Editing a nanobody against SinR

The target is the HTH-type transcriptional regulator SinR from Alphaproteobacteria.

Target sequence: MGWGSVRFSNCALNLSVNRIDVQCQAGTNLKKFREERGFSQEAFADLCGLHRTYISGIERGVRNPTVLIVEKIAKALKISAAELLQEIKASSKYE

Starting nanobody, numbered sequentially along its chain: EVQLLESGGGEVQPGGSLRLSCAASGFTFSDRPMSWYRQAPGKQREWVSTITRSGLTYYAESVKGRFTISRDNAKNTLYLQMSSLRAEDTAVYYCATARRGSSSSRSDDGHYWGQGTLVTVKP

Predicted structure:
């Protein structure tokens, strides 16, 4: 079985087209913005006052954060909530 | 290859100030976010502050308003200005940057680390 310890996420099902749901968009954007700033999931969770496993779940698209949590994360990244939720464009990373 | 060398630690009285420096080499410093961490005796290493490539700064709640992170890309040097020091700030302070292509983004073991510099705030 090629799935090992990896949980199913909505993001893994949309490999060829940009038809991923808003949870996948937020999770992909969160990972991008967090990594650009040099944060581990653990350090970023500390910055937000959240648990690392919750951050991980959001990034994998398996958690549905509330609007207030989305705002909290966006403020921690110093971006708008809109930027966190924005549509994902195809990139060379996926191809 | 990647080398991070912290300096500037020492003993201070409560309310005192220190400036830590971290000399970096072996990578393009200006392209990397840089962080400070600290580890007190008997405690887990904790994140203190981060500065991005563009100069955005982030601070742990425990140091906000007292510590200032900065960088000088021309000198490949990261700084931490510490003010209003308290006994609980006593720790070994480490300079860090994330490993490129590292296996783990979950924890700080995906970072390159310096040797650390000891800061002691007398009780």
């Amino acid at each position: 079985m090629g799935w090992g310890s990896v949980r199913f996420s909505n993001c893994a099902l949309n490999l060829s087209v940009n038809r991923i749901d808003v949870q996948c968009q937020a999770g992909t954007n969160l990972k991008k913005f967090r990594e650009e700033r040099g944060f581990s999931q653990e350090a970023f969770a500390d910055l937000c006052g959240l648990h690392r496993t919750y951050i991980s779940g959001i990034e994998r698209g398996v958690r549905n954060p509330t609007v207030l949590i989305v705002e909290k994360i966006a403020k921690a990244l110093k971006i708008s909530a809109a930027e966190l939720l924005q549509e994902i464009k195809a990139s060379s990373k996926y191809e | 290859e990647v080398q991070l060398l912290e300096s500037g630690g020492g003993e201070v009285q409560p309310g005192g100030s220190l400036r830590l420096s971290c000399a970096a080499s072996g990578f393009t410093f200006s392209d990397r976010p840089m962080s400070w961490y600290r580890q007190a005796p008997g405690k887990q290493r904790e994140w203190v502050s981060t500065i991005t490539r563009s100069g955005l700064t982030y601070y742990a709640e425990s140091v906000k308003g007292r510590f200032t992170i900065s960088r000088d890309n021309a000198k490949n040097t990261l700084y931490l200005q510490m003010s209003s020091l308290r006994a609980e700030d006593t720790a070994v302070y480490y300079c860090a940057t994330a490993r490129r292509g590292s296996s783990s983004s979950r924890s700080d073991d995906g970072h390159y680390w310096g040797q650390g510099t000891l800061v002691t705030v007398k009780p």

All structures and outcomes here are computed predictions, and none has been confirmed by experiment.

The first variant carries Y58->D in the binder's CDR2. The tyrosine lies against target R37, F39, L47 and K78, and hydrogen-bonds to R37 and the backbone of L77. Introducing the edit sharply lowers predicted affinity. The variant has no reliable placement on the target, probably because a short, charged aspartate cannot cover the largely nonpolar surface under the ring. The starting sequence remains the working design.

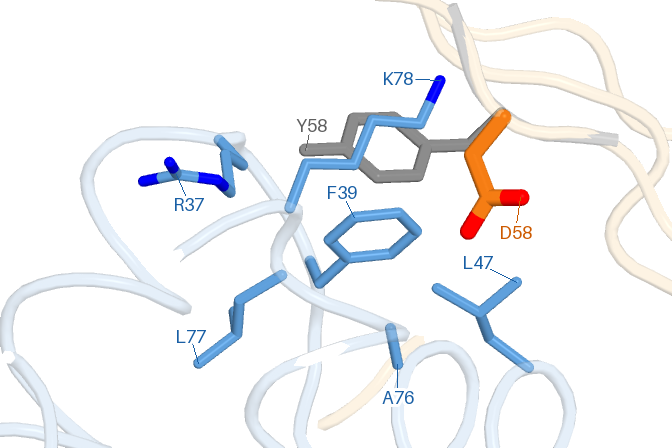
Y58->D is overlaid on the earlier pose, with the old side chain gray, the new one orange, and target residues including R37, F39 and L47 blue. The close-ups each come from a single predicted structure, whose polar contacts are dashed; the text follows the consensus of the predictions, so the two can differ.

The binder is next changed by Y58->F, which removes the hydroxyl that bonds to target R37 and L77. What follows for predicted binding is little net effect, and tyrosine stays. Phenylalanine rests against target R37, F39, L47, L77 and K78, while binder S105 gains packing with target Q41. In this design, the ring seems to supply most of what the position contributes.

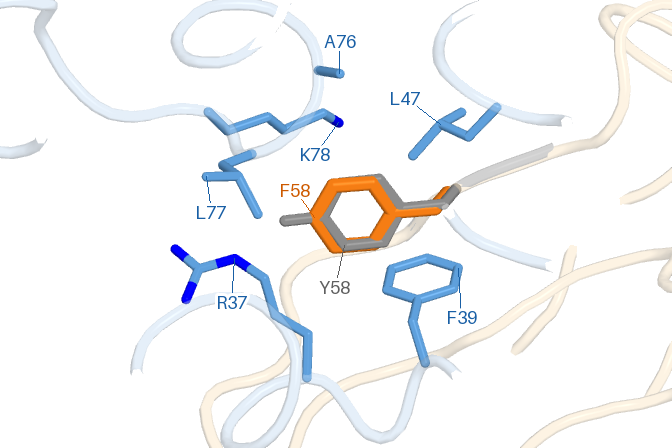
Y58->F is shown with target R37, F39, L47, L77 and K78.

Y58->L puts a branched aliphatic group in place of the ring that meets target F39 and L47. With this edit, the target is expected to find the binder a far looser partner. No dependable bound arrangement emerges. The contrast with phenylalanine suggests that being hydrophobic is insufficient, and that the site needs the reach and flat face of a ring.

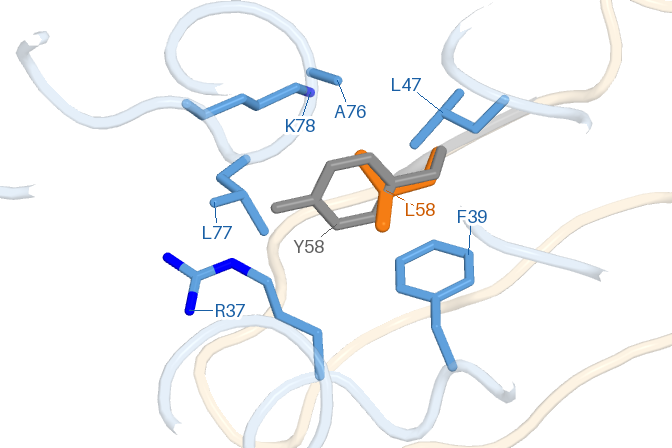
Y58->L is overlaid on the earlier pose beside target R37, F39 and L47.

In CDR1, P33->A replaces a proline that sits against target R37 and G38. Set against the working design, this variant's predicted affinity comes out far behind. Alanine only grazes those residues. Proline's ring both offers a compact packing surface and restricts the backbone, so the edit may cost contact and loop shape together.

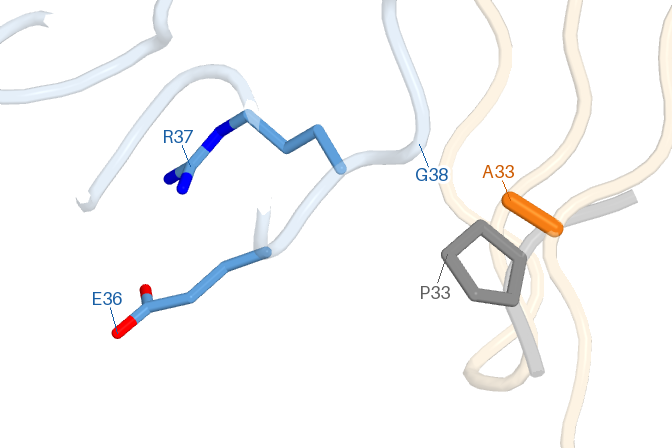
P33->A is shown with target E36, R37 and G38.

P33->R exchanges the same proline, beside target R37 and G38, for a long, positively charged residue. Introducing it greatly reduces modelled affinity. The binder cannot be placed with confidence. Arginine may be too bulky for such a close approach to the target's backbone, and its charge could repel target R37.

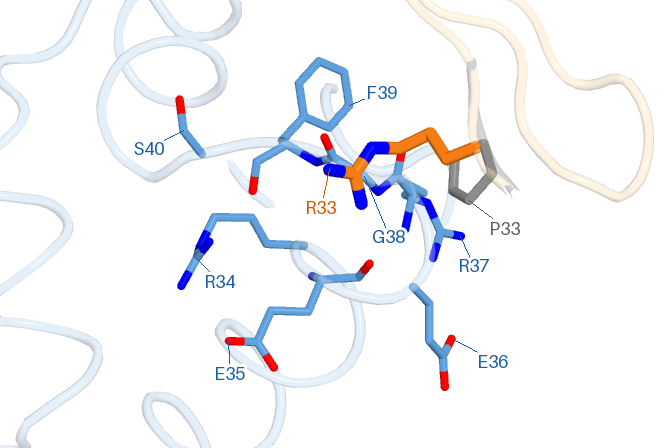
P33->R is overlaid on the earlier pose near target residues R34 through S40.

In CDR3, the binder is changed by S107->G, at a serine that only brushes target S40 and E42. The predicted consequence is impaired binding. Glycine makes no lasting contact, and the backbone hydrogen bond between binder S105 and target Q41 disappears. Added flexibility may unsettle the loop, which would explain how a residue with so little contact can matter.

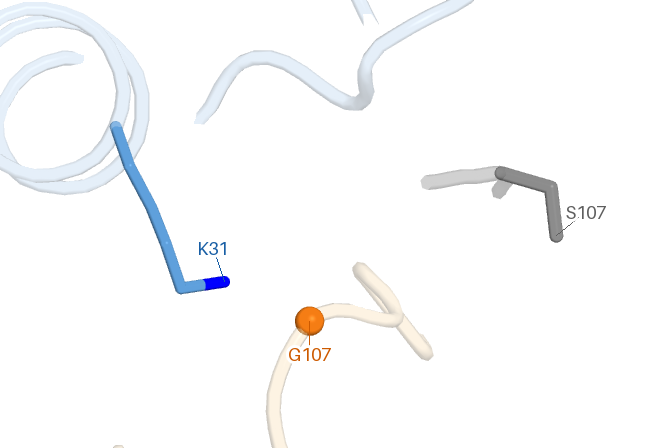
S107->G is shown near target K31, with the old binder overlaid on the new pose.

Y58->G deletes the whole side chain that spans target R37, F39, L47 and K78. If this edit is made, the target is predicted to find the binder a much weaker partner. No trustworthy complex results, plausibly because the ring's packing is gone and the CDR2 backbone is freer to move.

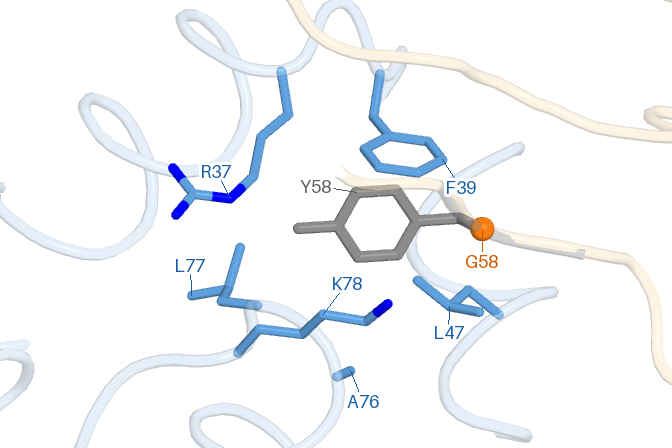
Y58->G is overlaid on the earlier pose beside target R37, F39, L47 and K78.

Y58->S swaps the tyrosine, hydrogen-bonded to target R37 and L77, for a much smaller residue that also bears a hydroxyl. The variant's computed affinity falls far short of the working design's. Its position on the target is uncertain. Serine's hydroxyl probably sits too near the backbone to reach the same partners, and nothing replaces the ring.

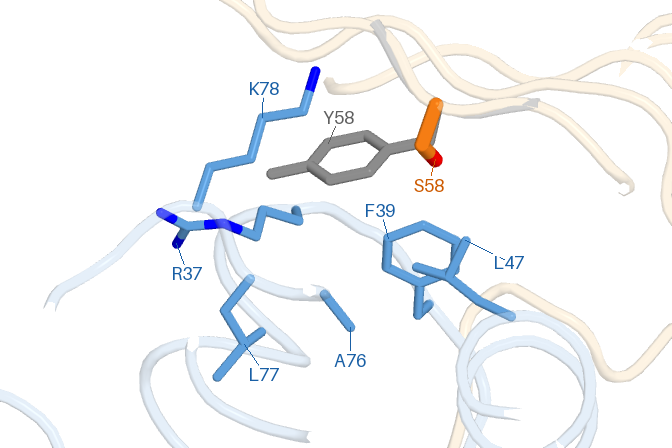
Y58->S is overlaid on the earlier pose beside target R37, F39 and L77.

R106->N changes a CDR3 arginine that lies close to another positive charge, target R52. Introducing the edit raises predicted affinity, and this variant becomes the working design. N106 hydrogen-bonds to target K31 and R34 and packs against Q41. It also forms a backbone-to-backbone hydrogen bond with Q41, while binder S105 loses its own. The gain likely combines relief from charge repulsion with a neutral amide that can accept hydrogen bonds from this basic patch.

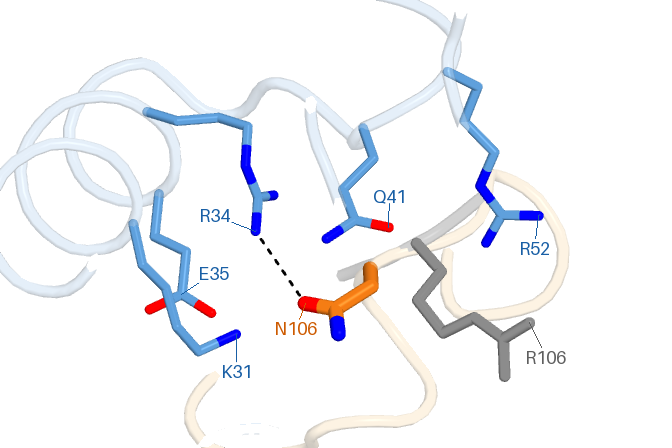
R106->N is shown with target K31, R34, Q41 and R52.

With N106 in place, the binder is changed by Y58->F, again removing the hydroxyl that bonds to target R37 and L77. What follows is weaker predicted binding, so tyrosine stays. The ring still meets target R37, F39, L77 and K78, but no longer L47. Over in CDR3, N106 loses its hydrogen bonds to target K31, R34 and Q41. The hydroxyl may hold the binder in an orientation that those newer bonds need, so an edit tolerated in one background can be costly in another.

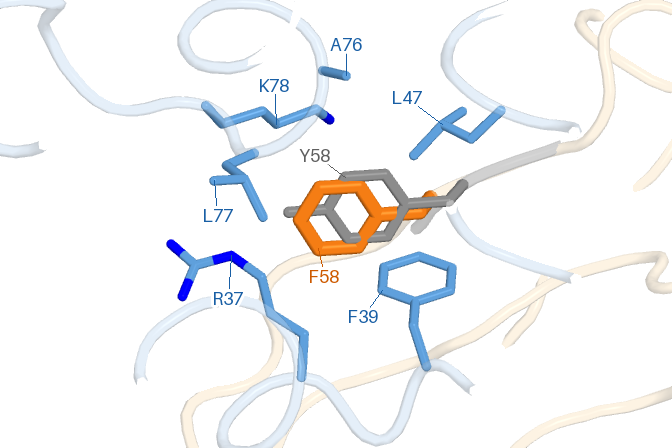
Y58->F is shown with target R37, F39, L47, L77 and K78.

H111->F replaces a CDR3 histidine in only glancing contact with target G38 and S40. With this edit, the target is expected to find the binder a tighter partner, and F111 joins N106 in the working design. Phenylalanine settles against target S40. Binder D108 now packs there too, and binder S107 gains a hydrogen bond to target E42. The larger, less polar ring appears to seat the loop more snugly, helping its neighbours make contact.

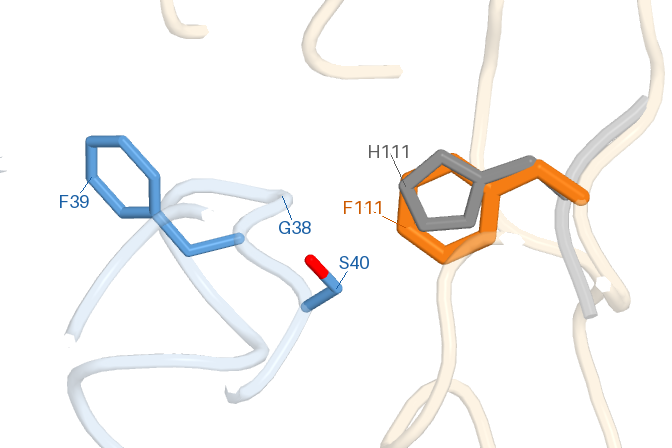
H111->F is shown with target G38, F39 and S40.

P33->D brings a negative charge to the position where proline meets target R37 and G38. Against the working design, its predicted affinity comes out far lower. No convincing binding mode is found. Aspartate might seem a match for R37, but target E35 and E36 are also nearby. Since neutral, positive and negative replacements all fare badly, loss of proline's shape is the simplest explanation.

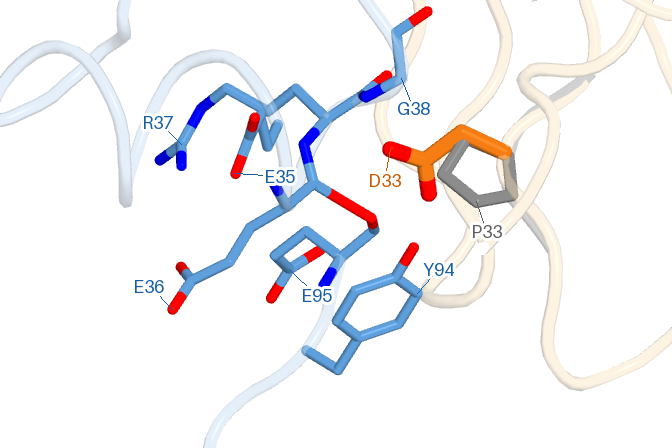
P33->D is overlaid on the earlier pose near target E35, E36, R37 and G38.

N106->W substitutes a large aromatic group for the asparagine bonded to target K31, R34 and Q41. Introducing it lowers modelled affinity by a wide margin. Tryptophan merely skims Q41, binder S107 loses its bond to target E42, and binder D108 loses its hold on target S40. Like the original arginine, tryptophan is large and lacks a side-chain oxygen to accept hydrogen bonds, and its bulk probably displaces the adjoining loop.

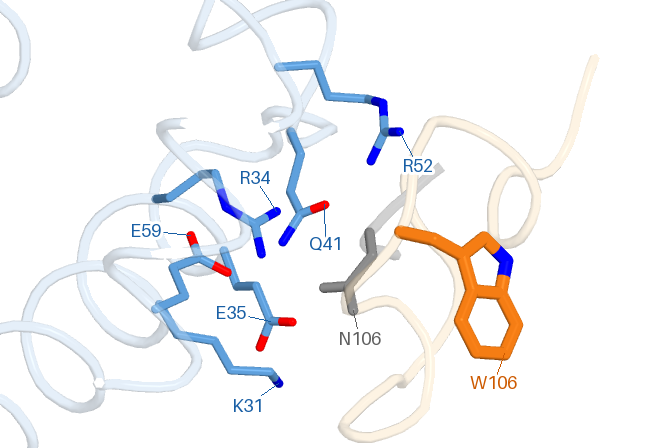
N106->W is shown with target K31, R34, Q41 and R52.

The binder is changed by S102->T, at a CDR3 serine with no persistent target contact. Predicted binding shows essentially no net change, and the edit is not carried forward. Threonine lightly touches target K31 and E35, and binder S105 gains a hydrogen bond to E35. That bond brings no evident benefit, perhaps because polar groups at an interface's edge bond about as well to water.

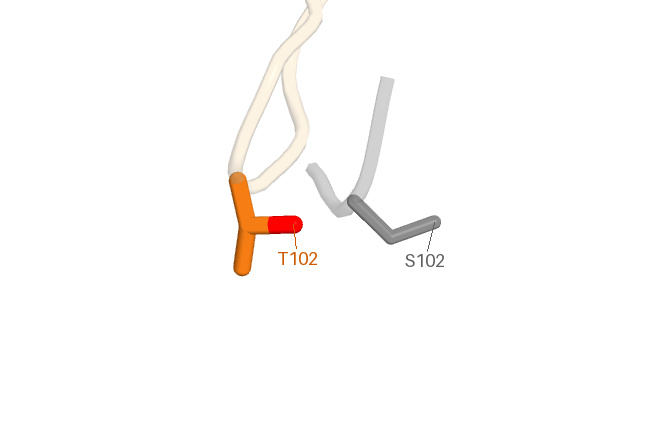
S102->T is shown with no target residue near enough to draw.

R99->P alters another CDR3 residue that makes no consistent contact with the target. If this edit is made, the target is predicted to find the binder much the same partner, and R99 stays. Proline also fails to engage the target, although the bond from binder S105 to target E35 appears again. The position seems to tolerate both lost charge and a stiffer backbone.

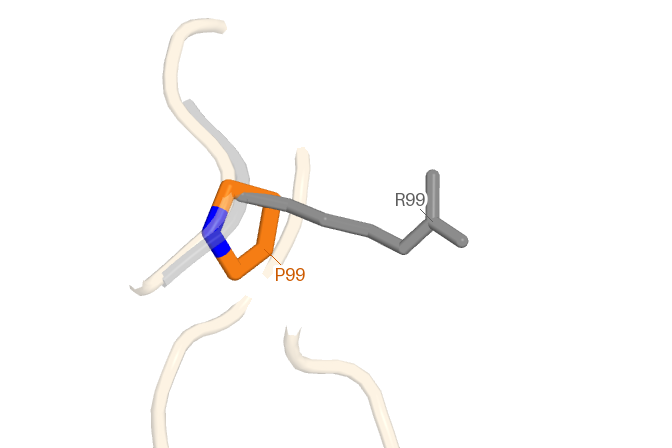
R99->P is shown with no target residue within drawing range.

F111->L trades the ring resting on target S40 for a smaller, branched hydrophobic group. The variant's computed affinity trails far behind the working design's. Leucine keeps no stable target contact. Binder N106 loses its bonds to target K31 and Q41, and binder S107 its bond to target E42. Taken with the histidine result, this suggests that a broad, nonpolar ring here supports the surrounding CDR3 contacts.

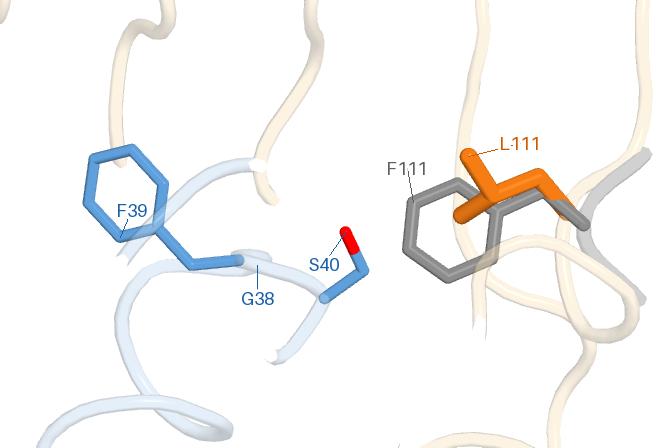
F111->L is shown with target G38, F39 and S40.

In CDR2, T52->R replaces a small threonine that leans on target R37. Introducing the edit cuts predicted affinity steeply. The binder has no well-defined placement, so there are no new contacts to inspect. Crowding and repulsion between the new arginine and target R37 are both plausible causes.

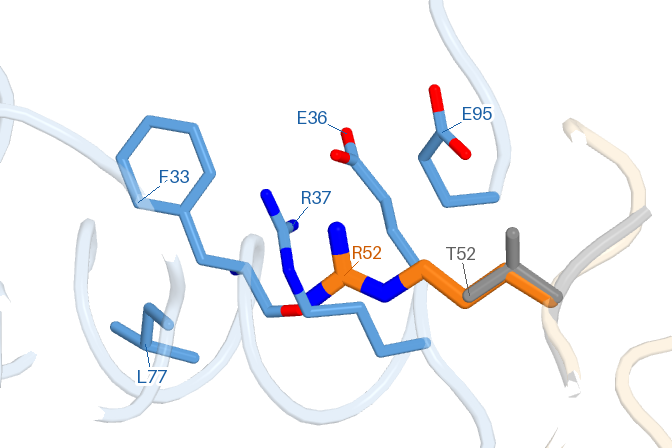
Binder T52->R is overlaid on the earlier pose near target F33, E36, R37 and L77.

The binder is changed by Y58->Q, at the tyrosine that covers target F39 and L47 and bonds to R37 and L77. What follows is a large loss of predicted binding, and the edit is dropped. The bound arrangement is unreliable. Glutamine can form hydrogen bonds, but its flexible, polar side chain presumably cannot reproduce the ring's packing.

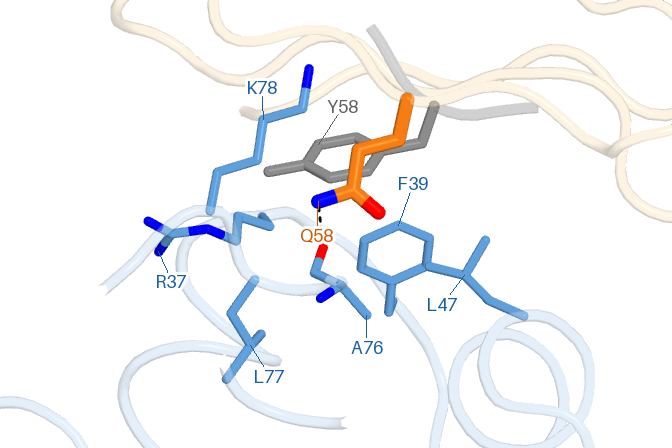
Y58->Q is shown with target R37, F39, L47, L77 and K78.

The best design overall carries R106->N and H111->F. It is predicted to bind far better than the starting nanobody, and its interface is modelled with confidence.

Final sequence: EVQLLESGGGEVQPGGSLRLSCAASGFTFSDRPMSWYRQAPGKQREWVSTITRSGLTYYAESVKGRFTISRDNAKNTLYLQMSSLRAEDTAVYYCATARRGSSSSNSDDGFYWGQGTLVTVKP

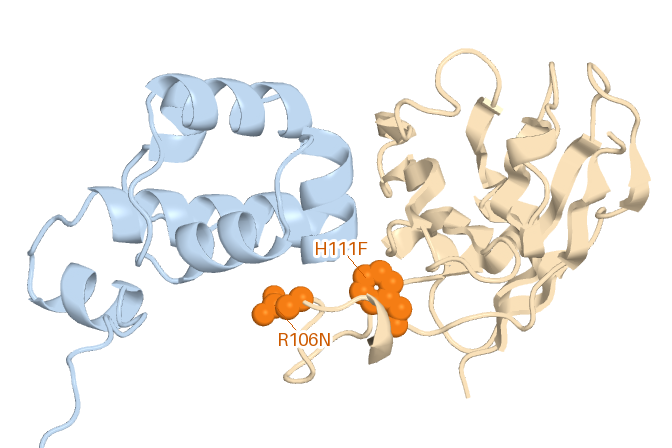
The whole final complex is shown with the target pale blue, the binder pale orange, and side chains that differ from the start as orange spheres.

Against this target, the predictions favor an aromatic ring at binder position 58, lying across target R37, F39, L47 and K78. Tyrosine is preferred, since phenylalanine matches it only before N106 is present, and every nonaromatic replacement tried does much worse. Around target R37 they favor the compact binder residues P33 and T52, and disfavor arginine at either position, as well as alanine or aspartate at 33. Binder W47 and T50 also lie against target F39, and the backbone of binder T57 bonds to target K78, although no variant tests these positions.

In CDR3, the predictions favor a small, neutral hydrogen-bonding residue, asparagine, at 106, facing target K31, R34 and Q41. Positive charge and bulk both look unsuitable there. They favor phenylalanine over histidine or leucine at 111, against target S40, and serine over glycine at 107, which in the final design bonds to target E42 while binder D108 bonds to S40. The edits tried at 99 and 102 make little difference. Overall, the favored binder keeps its close CDR1 and CDR2 packing and holds CDR3 where its polar groups can meet the target's.